# Reshaping a minibinder against a Ceratobasidium theobromae protein

The target is a putative effector protein from Ceratobasidium theobromae.

Target sequence: MQLINFLAFVGTSFLALGGVQAAENFRATCKDIKLKSNTVLQASCQKADGKYSSSSLDLNKCIVNNNWKLQCQANGNFGNSCRNCSYQDFGALYCYCDPGSNFASINLDTCIGNNNGQLFCFL

Starting binder: LLEELKKMKEMIEMMIILTNMEKDAVEMAYKELVKQGLDSKEVKEQYEFIIKTLSDIVEFLQKILKIVLKMIEEEEAKQ

The predicted pose of the binder on its target:
């Protein structure tokens, strides 16, 4: 019961807060999501006119590796200490990160938005 | 039996991802309680216990994953 209301509230708040062109849940308006070159997110993202445009974002601008805990942070440069990164269809970025080459993951919907067809760091 | 080890690796990776997502959801729920002023000492302690338990599960899975990765590395070196 509360989970359903929470999902509806988050969706409504997203639209009602004047962030119509900036979406914090990029997976809601982007498709064909993939990771290239270890750190570059690519997707086809919906514009305000409903059409899709291709966009790329270097996740080094959005994510930090803090002792194999991936977190949203401007210019965190996680790629300097993380390797073998992949994207999982649930929205997770996962890598093996220093120190210790440990498995690390983050839900990208918490860090990434879509602004009129362009991926951006939502911090 | 390299293929079986790779399946085990992928399963453990998925378990870690899902457990971390559950931990994030619990943290979000706690933050909402704090925002509403509903975070009594007892509520805070319960949420801290749940988050600690999920973190311990992730730590255990990470240890298993390291063992499996080493077994994969050793098996690949035979080829």

Nothing here is measured in an experiment: every structure and every effect on binding is a computational prediction.

## The first helix

What happens with tyrosine in place of the binder's Glu13 and isoleucine in place of its Leu18? Glu13 hydrogen-bonds to target Tyr96 and lies against target Phe103, while Leu18 touches target Phe90. Predicted affinity falls sharply, and the starting design remains the baseline. No reliable binding arrangement emerges, so contacts cannot show which replacement is responsible.

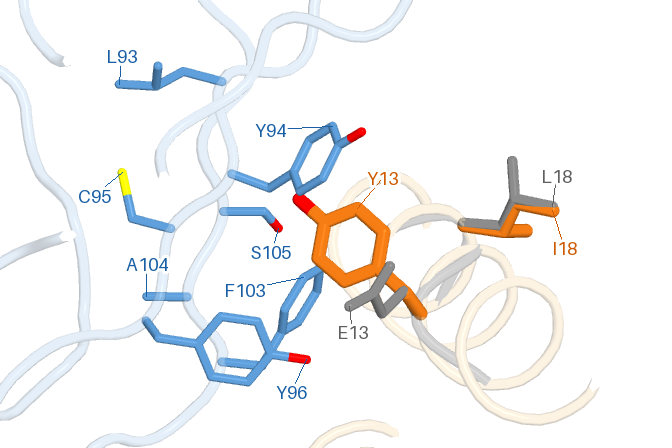
Tyr13 and Ile18 overlaid on the earlier pose near target Tyr94, Tyr96 and Phe103, with old side chains gray, new ones orange and target residues blue. The close-ups each come from a single predicted structure, whose polar contacts are dashed; some don't hold up in repeat predictions, and the text doesn't count them.

What about glutamine in place of Glu13, with leucine in place of Met14, which rests on target Gln88 and Phe90? This step is also computed to be strongly unfavorable, and the binder cannot be placed with confidence. Glutamine keeps glutamate's shape, so the lost charge may matter, though the loss of flexible methionine could too.

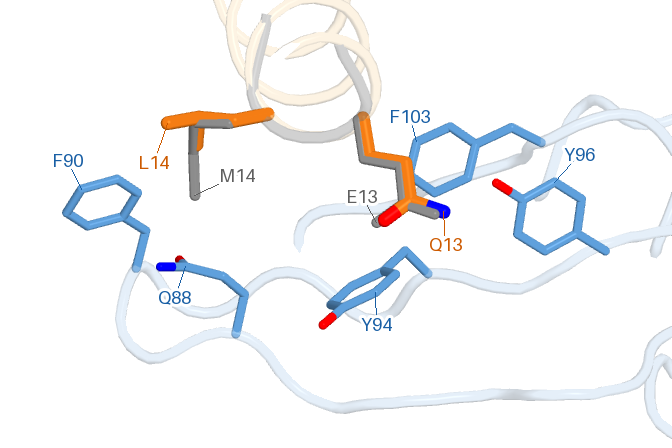
Gln13 and Leu14 overlaid on the earlier pose near target Gln88, Phe90, Tyr96 and Phe103.

Binder Met21 touches target Phe90 and Asn107. What does glutamate in place of Met21 do? Predicted affinity rises, and this becomes the baseline. Glu21 only grazes target Phe14, but the binder shifts: its Asp24 forms a salt bridge with target Lys69, and its Glu13 and Ile17 reach target Tyr94 and Ser105, respectively. Binder Met14 leaves target Gln88, and binder Leu18 leaves target Phe90. The benefit probably comes from this repositioning.

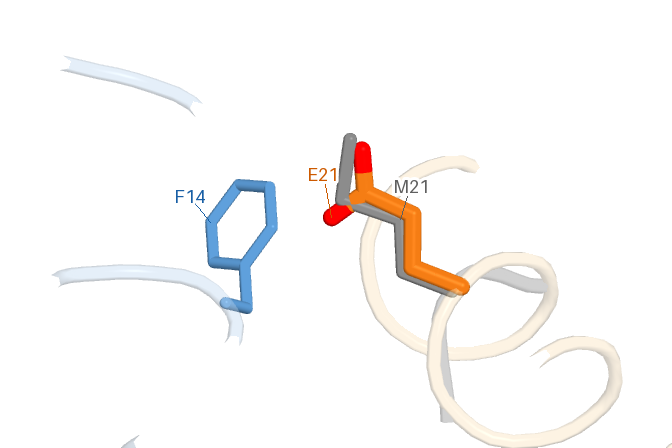
Glutamate in place of Met21 near target Phe14, with the old binder overlaid on the new pose.

## The second helix and target Phe103

How does the binder fare with arginine in place of Lys35 and asparagine in place of Gln62? Lys35 has no lasting target contact; Gln62 touches target Asn102 and Phe103 and hydrogen-bonds to the latter's backbone. The pair is computed to be favorable, and both are kept.

Arg35 stays free, while Asn62 makes the same contacts with a shorter side chain, which may be why the binder settles differently. Its Asn20 and Glu21 gain hydrogen bonds to target Ser105 and Asn107, and its Val58 meets target Trp68. The salt bridge is lost, as is Glu13's contact with target Tyr94.

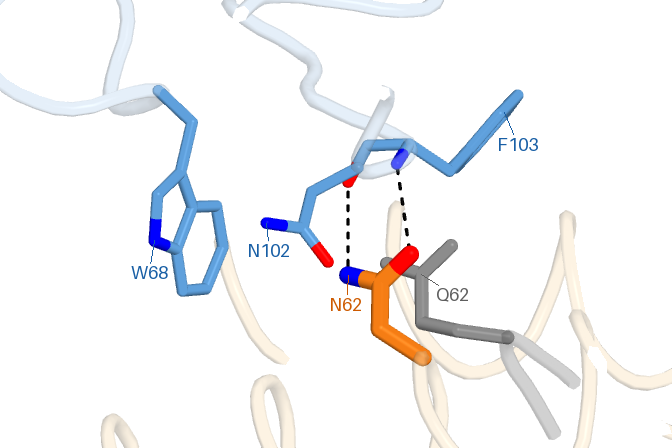
Asparagine in place of Gln62 beside target Trp68, Asn102 and Phe103.

Binder Leu65 lies against target Tyr96 and Phe103. What follows from arginine in place of Leu65? The result is expected to be a weaker binder. Arginine keeps both ring contacts and hydrogen-bonds to the backbone of target Ser101, and further hydrogen bonds appear elsewhere, but binder Leu69 loses target Tyr96. Those bonds may not repay the cost of putting a charge into a hydrophobic patch.

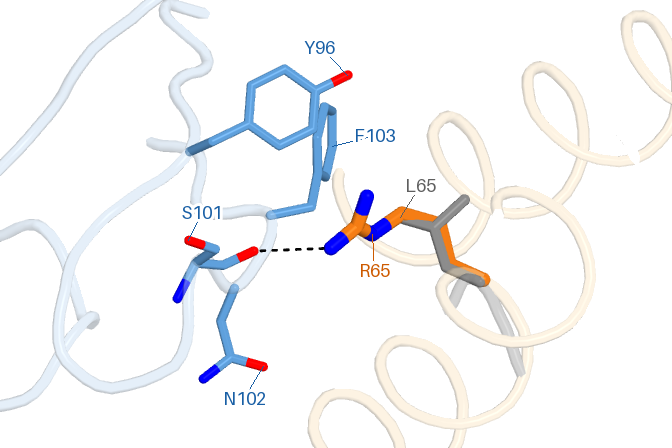
Arginine in place of Leu65 near target Tyr96, Ser101 and Phe103, with the old binder overlaid on the new pose.

What of serine in place of Asn62, the residue bonded to the backbone of target Phe103? Predicted affinity is much lower. Ser62 holds no steady contact, and the binder's Asn20 and Val58 lose target Ser105 and Trp68. Serine is probably too short to reach the backbone, and losing that anchor seems to loosen other parts of the interface.

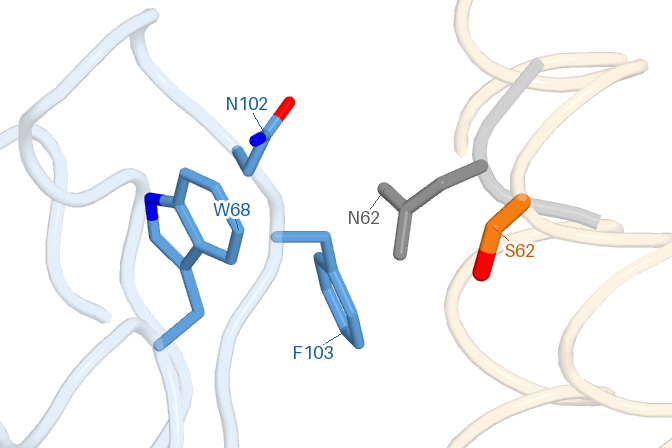
Serine in place of Asn62 beside target Trp68, Asn102 and Phe103.

Binder Glu59 touches target Trp68, and binder Leu69 touches target Tyr96. What do arginine in place of Glu59 and phenylalanine in place of Leu69 bring? Together they are computed to be strongly unfavorable. Phe69 still meets target Tyr96, and binder Glu27 gains a salt bridge to target Lys69, but neither Arg59 nor binder Val58 holds target Trp68. Uncovering that ring is a plausible cause, though neither replacement is tested alone.

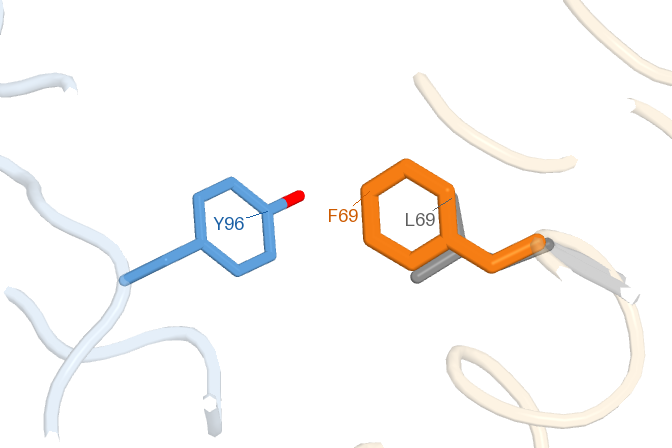
Phenylalanine in place of Leu69 near target Tyr96, with the old binder overlaid on the new pose.

How about valine in place of Leu18, now without a stable contact, and tyrosine in place of Asn62, beside target Asn102 and Phe103? Predicted affinity falls steeply. Val18 stays free, and Tyr62 keeps the backbone bond but loses target Asn102. The binder shifts, gaining contacts through its Lys9 and Met14 while giving up hydrogen bonds to target Ser105 and Asn107. The backbone bond alone seems insufficient when a bulky side chain supplies it.

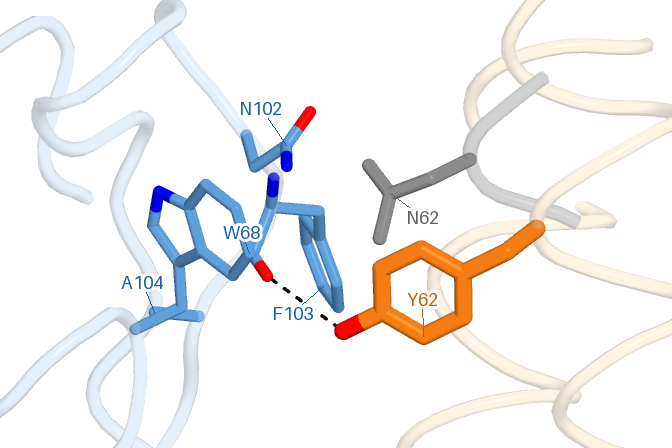
Tyrosine in place of Asn62 beside target Trp68, Asn102 and Phe103.

Binder Asn62 and Leu65 both touch target Phe103. What happens with tryptophan in place of Asn62 and asparagine in place of Leu65? A far weaker binder is expected. It sits in a different orientation, with Trp62 against target Gln88, Tyr94 and Phe103, and Asn65 just brushing target Phe90. Added bulk and a lost hydrophobic contact could each disrupt the earlier fit.

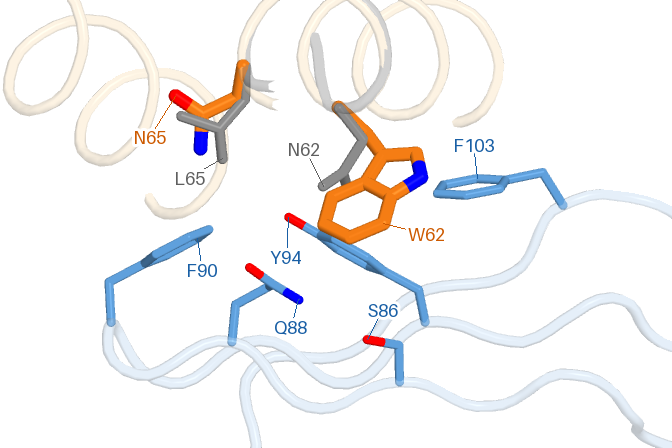
Trp62 and Asn65 near target Gln88, Phe90, Tyr94 and Phe103, with the old binder overlaid on the new pose.

## Around target Phe90 and Asn107

Binder Glu21 hydrogen-bonds to target Asn107, while binder Lys31 has no regular partner. What comes of glutamine in place of Glu21 and arginine in place of Lys31? Predicted affinity is higher, and both join the baseline. Arg31 remains free. Gln21 and binder Leu18 now rest on target Phe90, and binder Asp24 hydrogen-bonds to the backbone of target Asn107. A neutral amide plausibly suits the aromatic neighbor better than a charge does, although Arg31 may contribute.

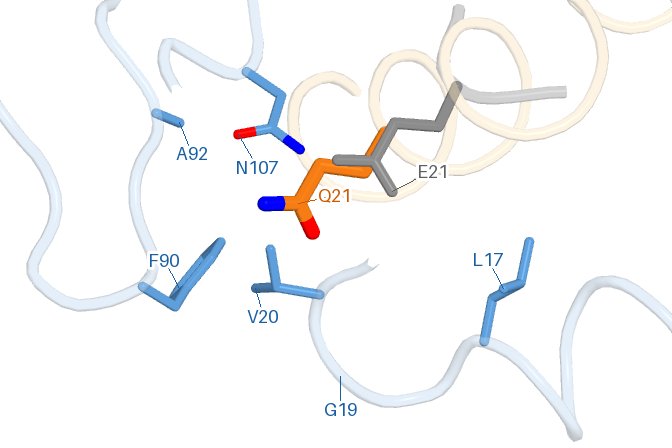
Glutamine in place of Glu21 near target Phe90, Ala92 and Asn107.

What does isoleucine in place of Ala25, which touches target Leu17, do? Predicted affinity is essentially unchanged, so alanine stays. Isoleucine reaches target Ser13 as well as Leu17, but extra contact here apparently adds little.

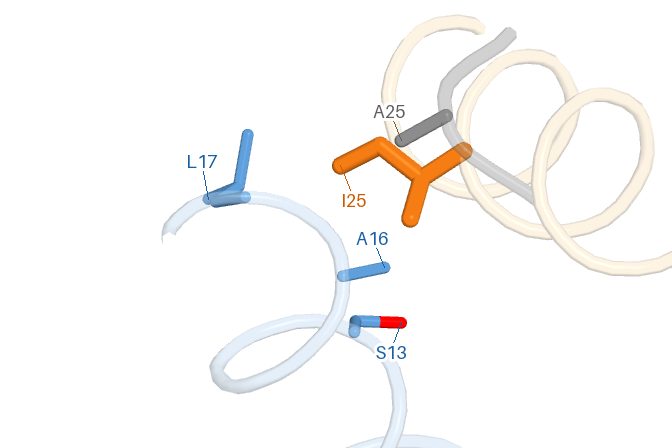
Isoleucine in place of Ala25 beside target Ser13, Ala16 and Leu17.

What if one step puts leucine in place of Gln21, tyrosine in place of Gln46 and tyrosine in place of Lys66? Gln21 touches target Phe90, Gln46 grazes target Met1, and Lys66 hydrogen-bonds to target Asn102 and the backbone of target Gly100. The combination is computed to be unfavorable. In a shifted pose, Leu21 meets target Phe90 and Asn107, but neither tyrosine finds a lasting partner. Losing the lysine's hydrogen bonds is one likely cost.

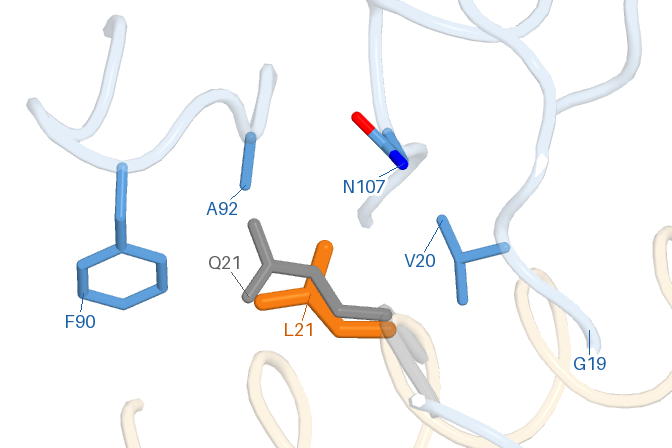
Leucine in place of Gln21 near target Phe90, Ala92 and Asn107.

## The aromatic patch around target Tyr96

Binder Glu13 still engages target Tyr96 and Phe103, and binder Tyr47 leans on target Phe9. How do serine in place of Glu13 and phenylalanine in place of Tyr47 fare? Predicted affinity is far lower, with no dependable model of the complex. Every step replacing Glu13 has ended this way, suggesting that its reach and charge matter, though each includes a second replacement.

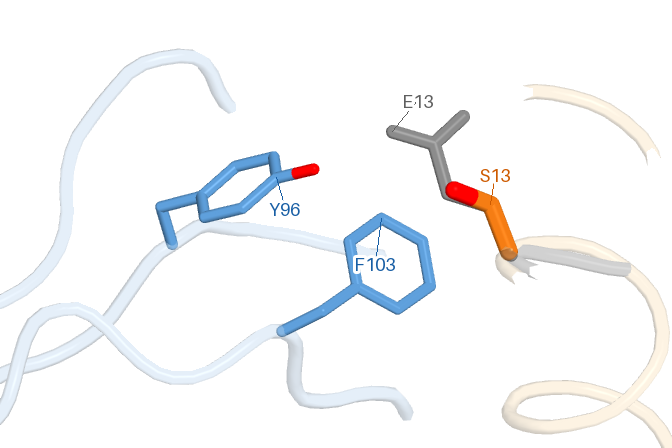
Serine in place of Glu13, overlaid on the earlier pose near target Tyr96 and Phe103.

What about tryptophan in place of Leu69, which lies against target Tyr96? The replacement is computed to be about neutral, and leucine stays. Tryptophan keeps the contact and adds a hydrogen bond to the same tyrosine, perhaps merely replacing one to water. This tolerance of a large ring points toward Arg59 as the problem in the earlier pairing with Phe69.

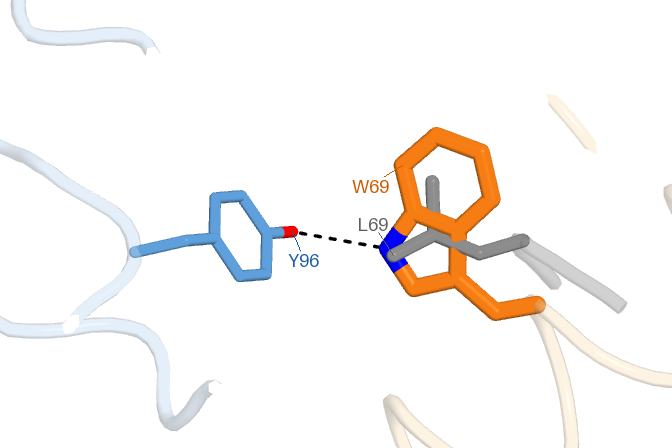
Tryptophan in place of Leu69 beside target Tyr96.

Binder Ile17 sits among target Phe90, Tyr94 and Phe103, and binder Asn62 bonds to the Phe103 backbone. What results from lysine in place of Ile17 and leucine in place of Asn62? This is expected to be a much weaker binder, and its placement is uncertain. Either replacement could explain that: lysine brings charge into an aromatic cluster, and leucine's side chain cannot hydrogen-bond.

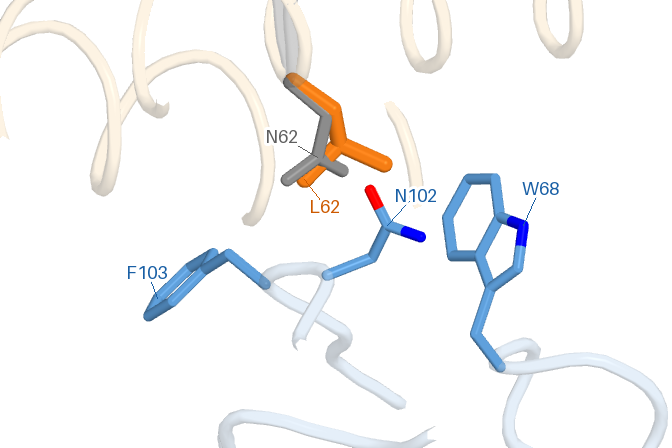
Leucine in place of Asn62, overlaid on the earlier pose near target Trp68, Asn102 and Phe103.

## The target's N-terminal helix and the periphery

What happens with glycine in place of Ala25, serine in place of Tyr47 and histidine in place of Leu54? Ala25 touches target Leu17, Tyr47 touches target Phe9, and Leu54 has no persistent contact. Predicted affinity rises, and all three enter the baseline. None of the new residues holds on to the target, so the contacts do not explain the gain.

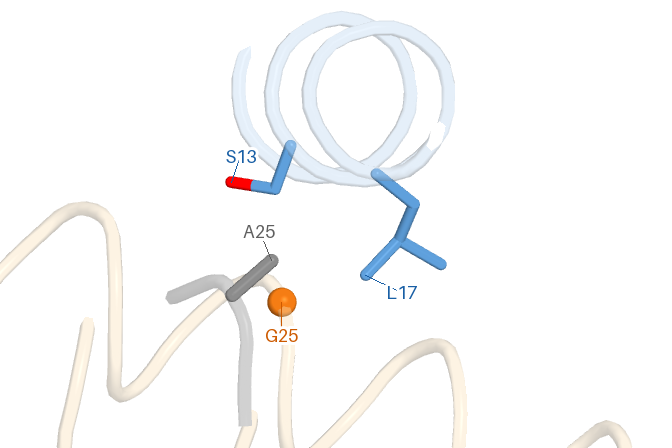
Glycine in place of Ala25 near target Ser13 and Leu17.

And valine in place of Ile17, leucine in place of Ile50 and histidine in place of Asn62? Ile17 occupies the aromatic cluster, Ile50 touches target Phe6 and Val10, and Asn62 supplies the backbone bond. This step is computed to be strongly unfavorable. Val17 keeps its neighbors and adds target Ala92, but Leu50 disengages and His62 touches target Phe103 without the bond. The shifted binder also loses hydrogen bonds to target Ser105 and Asn107. His62 is a reasonable suspect, given the other results at that position.

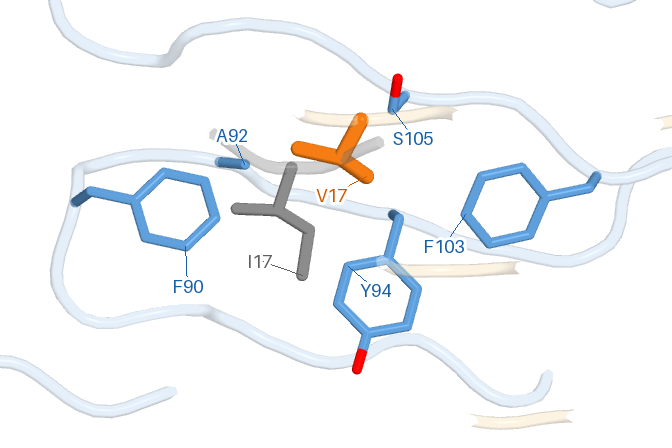
Valine in place of Ile17 among target Phe90, Ala92, Tyr94 and Phe103.

Neither Glu32 in the binder's first helix nor Asp39 in its loop has a steady target contact. What do alanine in place of Glu32 and glycine in place of Asp39 do? Predicted affinity stays about level, and the baseline is retained. The pose shifts, but both positions remain unengaged, which probably explains the lack of effect.

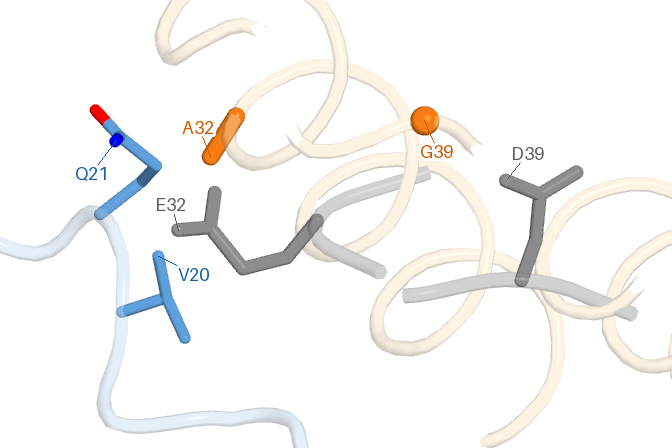
Alanine in place of Glu32 and glycine in place of Asp39, with the target's Val20 and Gln21.

## The whole interface

The best design is the baseline set by Gly25, Ser47 and His54, which also carries Gln21, Arg31, Arg35 and Asn62. Its predicted affinity is far higher than the starting binder's, and its interface is modelled with confidence.

Final binder: LLEELKKMKEMIEMMIILTNQEKDGVEMAYRELVRQGLDSKEVKEQSEFIIKTHSDIVEFLNKILKIVLKMIEEEEAKQ

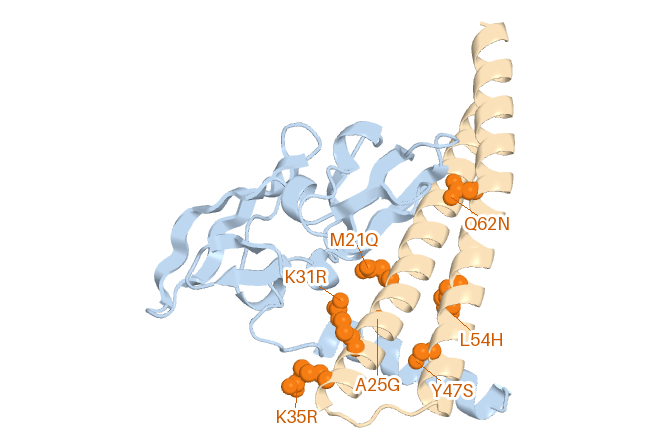
The final complex, with the target pale blue, the binder pale orange and side chains that differ from the start as orange spheres.

So what does this target want? The predictions favor hydrophobic side chains over its aromatic surface: binder Met14, Ile16, Ile17 and Leu18 across target Phe90, Tyr94 and Phe103, and binder Leu65 and Leu69 on target Tyr96. Binder position 69 also tolerates tryptophan.

Around that core, they favor polar groups with a particular reach. The clearest is asparagine at binder position 62, bonded to the backbone of target Phe103. Less directly, they support glutamate at binder position 13 for target Tyr96, glutamine at 21 for target Phe90 and Asn107, lysine at 66 for target Gly100 and Asn102, and binder Val58 and Glu59 against target Trp68. Hydrogen bonds from binder Asn20 and Asp24 accompany the preferred pose, while the contacts made by binder positions 25 and 47 appear dispensable.

The predictions disfavor serine at binder position 62 and arginine at 65. On the evidence of combined replacements, they also argue against aromatic or hydrophobic residues at 62, positive charge at 17 or 59, and giving up Glu13.